# Editing a nanobody against RecX

The target was the regulatory protein RecX from Thiocystis, or possibly one domain of it. The site was a mostly helical surface where acidic side chains surrounded small nonpolar patches.

Target sequence: MARKLAARGFVEEDIHAVLDHLVAEGFVDEARLAEHYVAERMGKGFGPLRIRGELREKGLEDDLIERSLEPLRDEWPACLADTCDRRFGAEPPVDRAEYGRRARFLEQRGFPTDSIRRVLRWPD

Starting nanobody: DVQLQASGGGSVQAGGSLRLSCVASQNISTFLSVGWYRQVPGSQRERVALIRNRRISYAGSVEGRFTISRDNAKNSIYLQMNNLKPEDSAVYYCRALFGLLYWGQGTQVTVSS

This is the structural model for those sequences.
Amino acid sequence: MARKLAARGFVEEDIHAVLDHLVAEGFVDEARLAEHYVAERMGKGFGPLRIRGELREKGLEDDLIERSLEPLRDEWPACLADTCDRRFGAEPPVDRAEYGRRARFLEQRGFPTDSIRRVLRWPD
Amino acid sequence: DVQLQASGGGSVQAGGSLRLSCVASQNISTFLSVGWYRQVPGSQRERVALIRNRRISYAGSVEGRFTISRDNAKNSIYLQMNNLKPEDSAVYYCRALFGLLYWGQGTQVTVSS
């Protein structure tokens, strides 16, 4: 059931509830559901630190969590940039105060500091 | 499930060009990302080029020489590889993200000195 639902791209708000239920039941391909969860949260503009915490809260083992995040590691820079552009527009920050506001927002979204600095390109 | 069919590999001399193609079984406009990865024996697959939304990224070693593109009407993803070097020899895989990650079968690229 869960494997079929995950492979078919069912309604996204339901995947949270389905993952919780199936993990609690202990008879699920947790790896595929975790991968689907990561991709869904990434699409909503959340970074890997936040998603890692969410999966840990759902009871997934750290090894499985890292295996679900690893294949998408090359997606994060674009995800970060898109998330920033959706909130603040595509223009670079005009001063350090604006950079700080953007960095704070992206940190709250769960993006690592090094990734934020690299994508926002604020001079050191 | 998404099916990806990669082709266009082959043998060329250093400085040559190849164009890889990948045809998807579904409308690629719905994919969150599409890309090309490569693998040499004993190593993990590494990113060569990735399109996510309208953003394109390349591995540093291929930037300026390789160009990823897509044609939504043909459900196809391409990798134009110019000025090939022996270190570009690898099995090349297309990849798509649509809920899950999907991989094509590999196509061998061999660049001789």
């Amino acid at each position: 059931m869960a494997r079929k639902l995950a492979a078919r791209g069912f309604v996204e708000e339901d995947i949270h509830a389905v993952l919780d239920h199936l993990v609690a039941e202990g008879f699920v391909d947790e790896a595929r559901l975790a991968e689907h969860y990561v991709a869904e949260r990434m699409g909503k503009g959340f970074g890997p630190l936040r998603i890692r915490g969410e999966l840990r809260e759902k009871g997934l083992e750290d090894d499985l969590i890292e295996r679900s995040l690893e294949p998408l590691r090359d997606e994060w820079p674009a995800c970060l940039a898109d998330t920033c552009d959706r909130r603040f527009g595509a223009e670079p920050p005009v001063d350090r105060a604006e950079y700080g506001r953007r960095a704070r927002f992206l940190e709250q979204r769960g993006f690592p500091t090094d990734s934020i600095r690299r994508v926002l390109r604020w001079p050191d | 499930d998404v099916q990806l069919q990669a082709s266009g590999g082959g043998s060329v001399q250093a400085g040559g060009s190849l164009r890889l193609s990948c045809v998807a079984s579904q409308n690629i406009s719905t994919f969150l990302s599409v890309g090309w990865y490569r693998q040499v024996p004993g190593s993990q697959r590494e990113r060569v080029a990735l399109i996510r939304n309208r953003r394109i990224s390349y591995a540093g070693s291929v930037e300026g020489r390789f160009t990823i593109s897509r044609d939504n009407a043909k459900n196809s993803i391409y990798l134009q590889m110019n000025n090939l070097k022996p270190e570009d020899s690898a099995v090349y895989y297309c990849r798509a993200l649509f809920g899950l990650l999907y991989w094509g079968q590999g196509t061998q690229v061999t660049v001789s000195s």

Residues are numbered sequentially along each chain, not by an antibody scheme. All structures were computed, and every effect came from comparing predicted interfaces rather than from measurement.

At the start, the binder's Y37, R47 and L50 met target D74, while its S33, L50, R52 and R95 gathered around target E75. In CDR2, N53 and R55 reached target D82, with R55 extending to D85. In CDR3, L97, L100 and L101 covered target E35, H36, P71 and L72. This design was the current lead as the trials began.

## Trial 1: L50K/L100Y

L50K/L100Y was predicted to weaken binding greatly. Binder L50 had rested against target D74 and E75, and L100 against target E35 and H36. The variant could not be placed reliably, so its contacts offered no explanation.

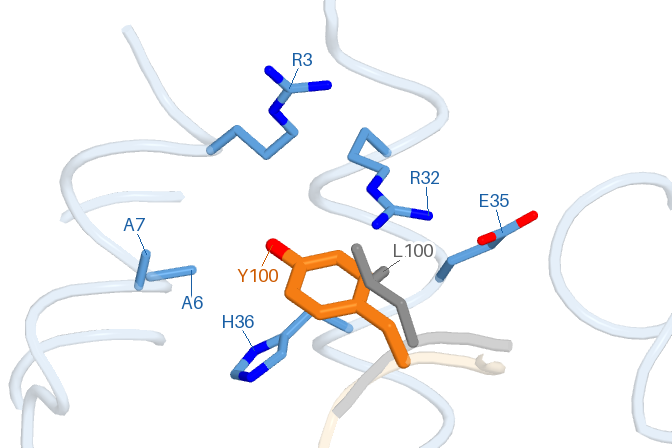
L100Y near target R32, E35 and H36, with the old side chain gray, the new one orange and target residues blue. Each close-up shows one of several predicted models, with close polar atoms joined by dashes; the text counts only contacts that most of the models share.

## Trial 2: L50Y/L100S

Predicted binding weakened with L50Y/L100S. The new tyrosine hydrogen-bonded to target E75, and the serine to target E35. However, the leucine's packing on target E35 and H36 disappeared, binder R52 lost its salt bridge to E75, and binder R95 released the backbone of target P71. The new bonds apparently did not repay those losses.

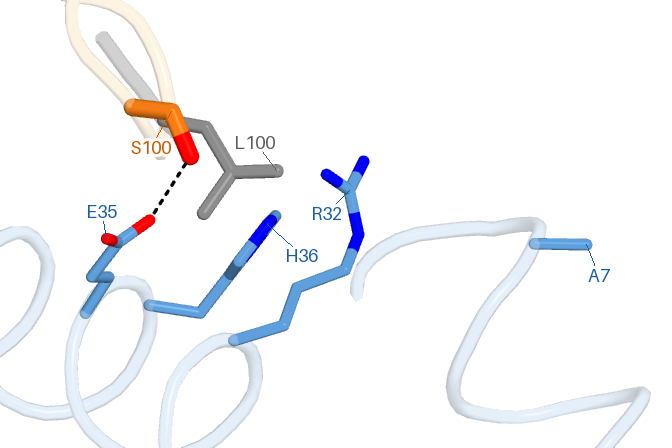
L100S beside target R32, E35 and H36.

## Trial 3: G99R/L100R

G99R/L100R was predicted to strengthen binding and became the current lead. Binder R99, like the glycine before it, only grazed the target. R100 kept the packing on target E35 and H36 and extended it to target R32, despite their shared positive charge. Elsewhere, binder L32 reached target G43, and binder R52 gained contact with target C79 and a salt bridge to D82. Added positive charge may have suited this acidic surface, though neither edit was tested alone.

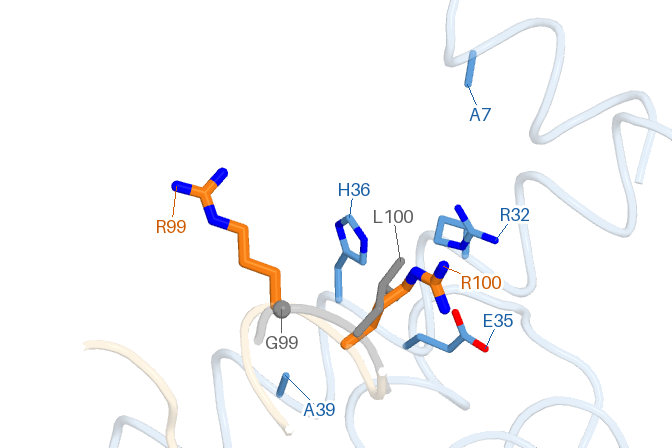
G99R/L100R with target R32, E35, H36 and A39.

## Trial 4: R52F/N53R

With R52F/N53R, modelled binding strengthened, and both edits joined the current lead. Binder position 52 gave up salt bridges to target E75 and D82, but its new ring lay against both, as well as M42, A78 and C79. At binder position 53, a hydrogen bond to D82 became a salt bridge, and the arginine also bonded to the backbone of target G43, although it sat near the positive target R86. Plausibly, the ring suited the nonpolar patch while its neighbour took over the charge pairing.

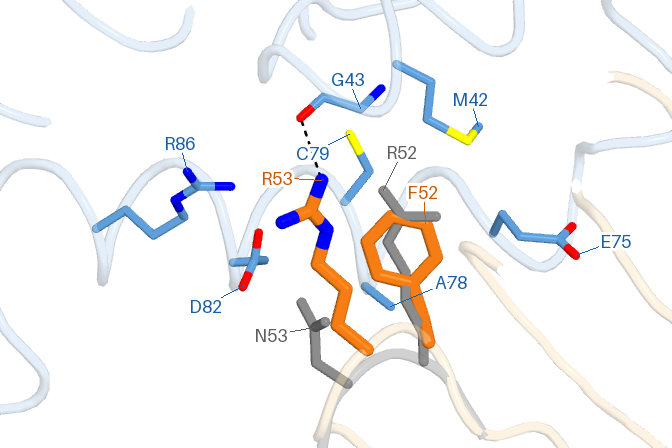
R52F/N53R among target M42, G43, E75, A78, C79 and D82.

## Trial 5: R95D/R99E

R95D/R99E was predicted to weaken binding severely. Binder R95 had formed a salt bridge with target E75 and a hydrogen bond to the P71 backbone, while binder R99 had come to lean on target H36. No dependable pose emerged. Repulsion between the new carboxylates and the acidic site was a likely cause.

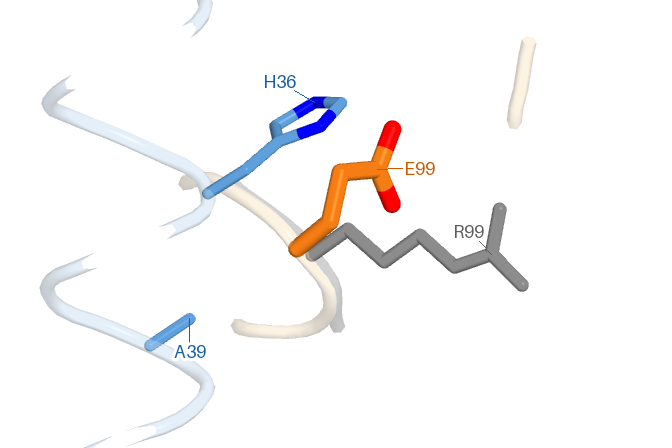
R99E laid onto the earlier design's pose, near target H36 and A39.

## Trial 6: L32I/L50K

L32I/L50K weakened computed binding. Binder L32 had spanned target A39, M42 and G43, whereas isoleucine, which branches closer to the backbone, reached only A39. The lysine gained a salt bridge to target E75 and a hydrogen bond to the D74 backbone, but lost the leucine's packing on both. Matching charges seemed not to make up for a looser fit.

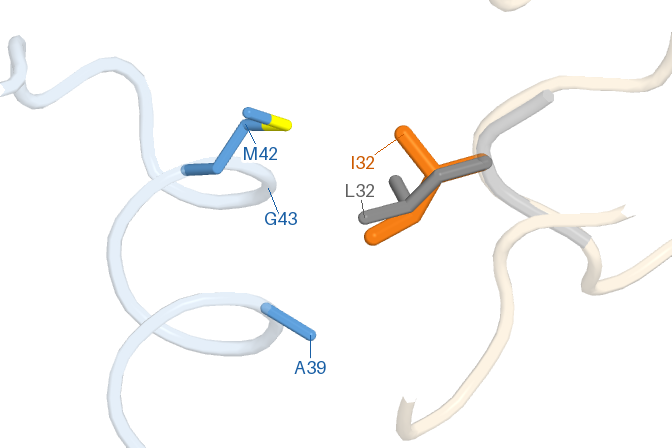
L32I beside target A39, M42 and G43.

## Trial 7: R55S/R95G

Binding was predicted to weaken with R55S/R95G. Binder R55 had stretched across target A78, A81 and D82 to a salt bridge with D85, and serine scarcely reached that helix. Glycine at binder position 95 lost the links to target P71 and E75, and binder S33 let go of E75 too. Either shortened side chain could have been responsible.

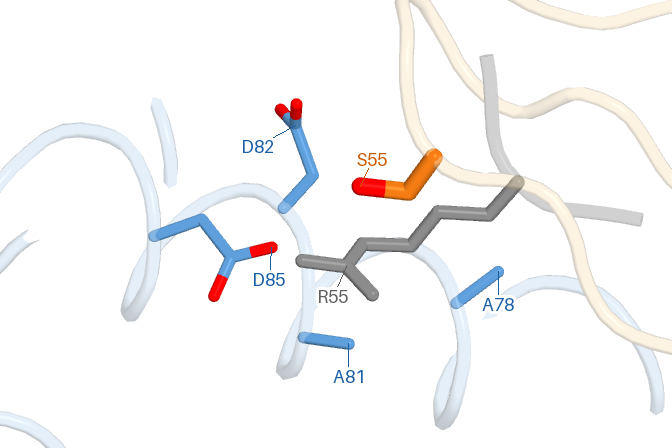
R55S with target A78, A81, D82 and D85.

## Trial 8: R55Q/R99G

R55Q/R99G left predicted binding about the same, so the current lead stayed. Glutamine preserved the packing on target A78, A81 and D82 and replaced the D85 salt bridge with a hydrogen bond. Glycine exchanged side-chain contact with target H36 for a hydrogen bond from its own backbone. This suggested that reach mattered more than charge at binder position 55, and that R99 was dispensable.

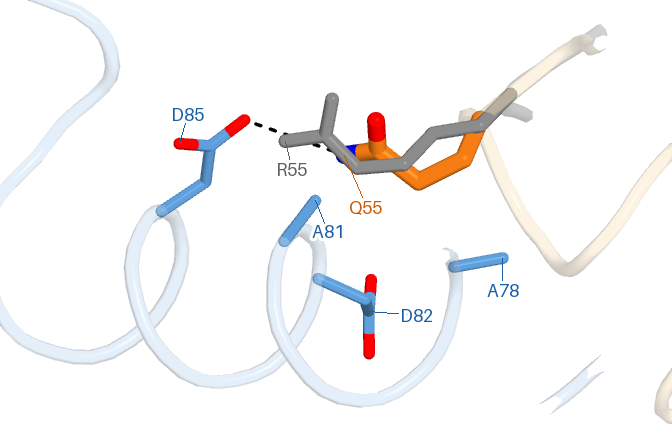
R55Q alongside target A78, A81, D82 and D85.

## Trial 9: R95I/L97R

R95I/L97R sharply weakened modelled binding. Isoleucine made no lasting contact where binder R95 had held target P71 and E75. The new R97 still lay against target L72, as the leucine had, and formed its own salt bridge to E75. Supplying that charge from another position was apparently no substitute for the original arrangement.

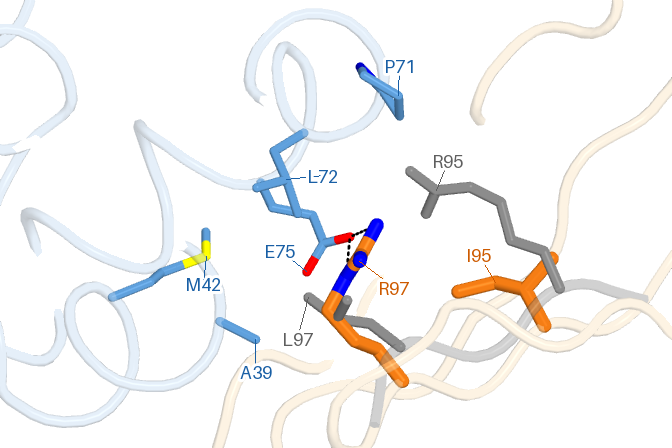
R95I/L97R near target P71, L72 and E75.

## Trial 10: S33N/R53W

For S33N/R53W, the prediction was much weaker binding. Binder S33 had hydrogen-bonded to target E75, and R53 had linked target G43 and D82. The variant's placement was uncertain, so crowding by asparagine or tryptophan, and the loss of a positive charge, remained only possible explanations.

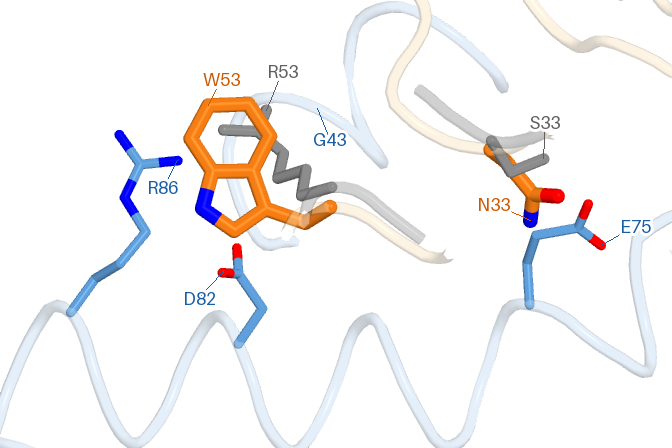
S33N/R53W laid onto the earlier design's pose, with target G43, E75, D82 and R86.

## Trial 11: S33R/R100S

S33R/R100S was expected to weaken binding drastically, and it gave no trustworthy pose. The edits removed the small serine beside target E75 and an arginine that by then formed a salt bridge with target E35. Arginine may have been too large for binder position 33, even next to an acid, but the pair did not isolate that effect.

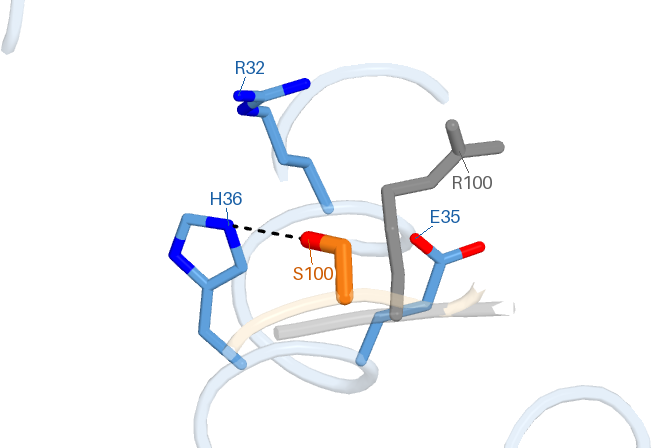
R100S near target R32, E35 and H36.

## Trial 12: F52Y/R100G

Predicted binding hardly changed with F52Y/R100G, and the pair was not kept. Tyrosine retained the ring's contacts with target M42, E75, A78 and C79, though not D82. Glycine gave up most of what binder R100 had touched, while salt bridges appeared from binder D1 to target R32 and from binder R47 to target D74. These may have compensated.

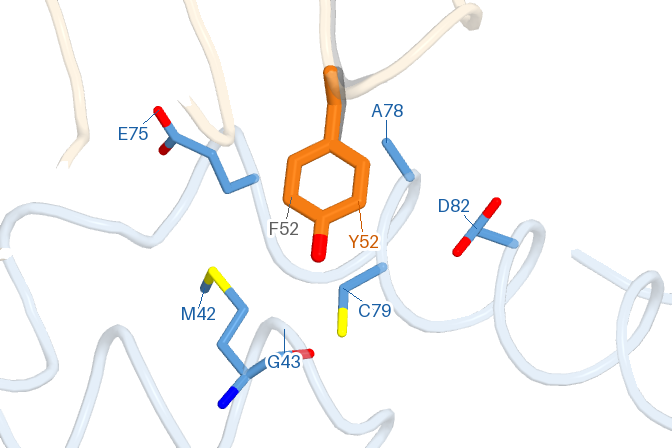
F52Y among target M42, E75, A78, C79 and D82.

## Trial 13: R53P/L97Q

R53P/L97Q weakened computed binding by a wide margin. Binder R53 had bonded to target G43 and D82, and L97 had covered target L72 and E75. Proline might have distorted CDR2, and glutamine might have suited L72 poorly, but there was no reliable pose to support either idea.

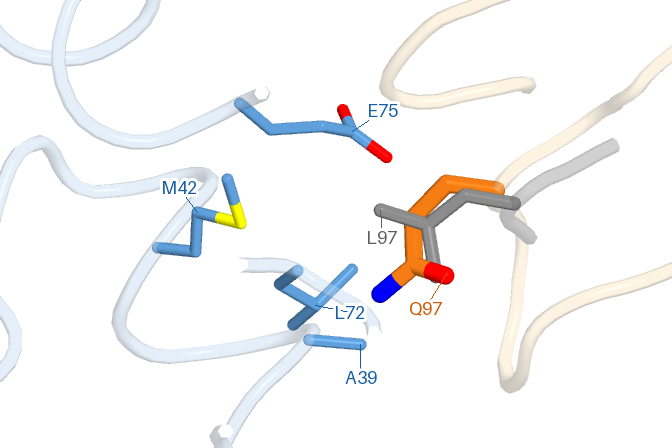
L97Q with target A39, M42, L72 and E75.

## Trial 14: R100N/L101Q

R100N/L101Q was predicted to weaken binding. Asparagine hydrogen-bonded to target E35 and the backbone of target R32, but lacked the arginine's salt bridge. Glutamine largely withdrew from target P71 and L72, where binder L101 had rested. Since glycine had been tolerated at position 100, the lost leucine was the likelier cause, though this was unproven.

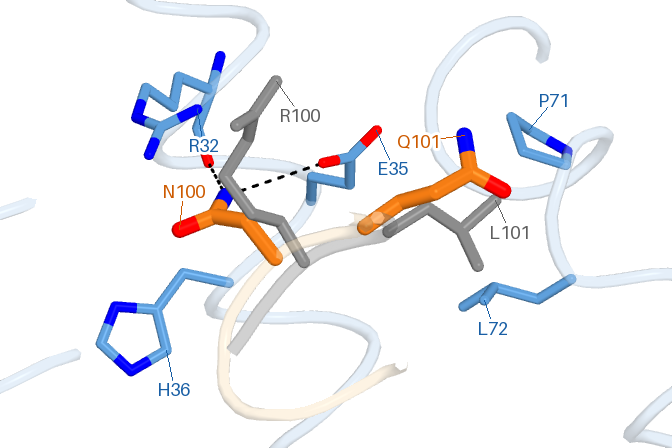
R100N/L101Q beside target R32, E35, H36, P71 and L72.

## Trial 15: R53N/R55Q

R53N/R55Q made little difference to modelled binding and was not carried forward. The binder's salt bridges to target D82 and D85 both became hydrogen bonds, and glutamine still lay along target A78, A81 and D82. Neutral polar partners seemed sufficient for these acids.

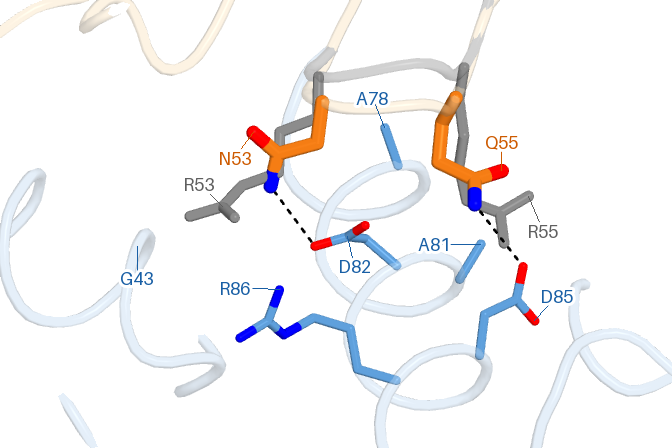
R53N/R55Q with target A78, A81, D82 and D85.

## Trial 16: L50G/R55P

Computed binding weakened with L50G/R55P. Glycine abandoned the leucine's contacts with target D74 and E75. Proline still touched target A81 and D82, but lost the arginine's packing on A78, its bond to the A81 backbone and its salt bridge to D85. Both losses of reach may have contributed.

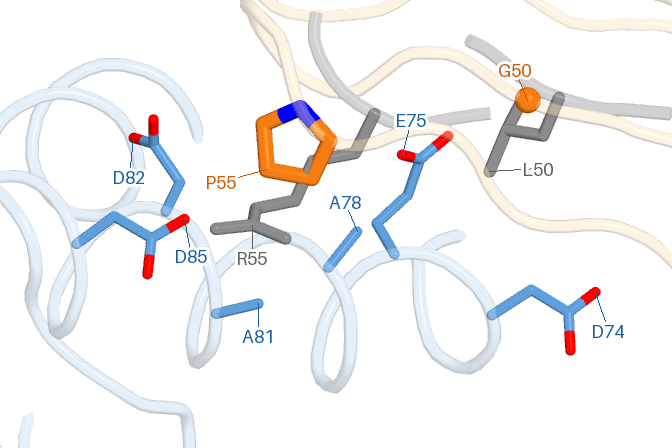
L50G/R55P near target D74, E75, A81, D82 and D85.

## Trial 17: F52Y/R53K

F52Y/R53K was predicted to leave binding essentially unchanged, and the current lead stood. Tyrosine kept most of the ring's packing and added a hydrogen bond to the backbone of target M42. Lysine reproduced the arginine's links to target G43 and D82. Similar chemistry appeared to do a similar job.

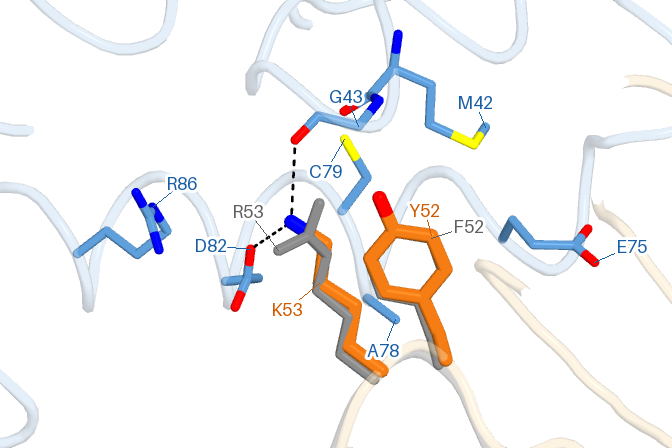
F52Y/R53K among target M42, G43, E75, C79 and D82.

## The design with R52F/N53R/G99R/L100R

The best design overall came from trial 4 and included the edits from trial 3. It was predicted to bind far more strongly than the start, with a confidently modelled interface.

Final sequence: DVQLQASGGGSVQAGGSLRLSCVASQNISTFLSVGWYRQVPGSQRERVALIFRRRISYAGSVEGRFTISRDNAKNSIYLQMNNLKPEDSAVYYCRALFRRLYWGQGTQVTVSS

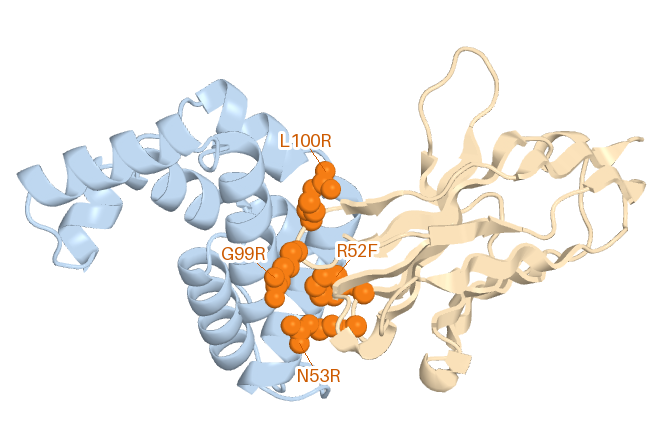
The whole complex, with the target pale blue, the binder pale orange and the R52F/N53R/G99R/L100R side chains as orange spheres.

## What RecX wanted from a binder

Because edits came in pairs, the preferences at single positions were inferences. At the centre, the predictions favored a small serine at binder position 33 and arginine at 95, both holding target E75, with binder Y37 and R47 beside target D74. They also favored leucines at binder positions 32, 50, 97 and 101, covering the target around M42, D74, E75, L72 and P71. Every pair that replaced S33, R95 or one of these leucines weakened predicted binding.

In CDR2, the predictions favored phenylalanine or tyrosine at 52 over target M42, A78 and C79. Arginine, lysine or asparagine at 53 served target D82, and a long arginine or glutamine at 55 reached target D85. In CDR3, arginines at 99 and 100 helped together, yet each could give way to glycine in a pair that changed little.

The changes to avoid, by these predictions, were acids at binder positions 95 and 99, larger residues at 33, proline at 53 or 55, tryptophan at 53, and trading those central leucines for polar side chains, even when the trade offered a new salt bridge.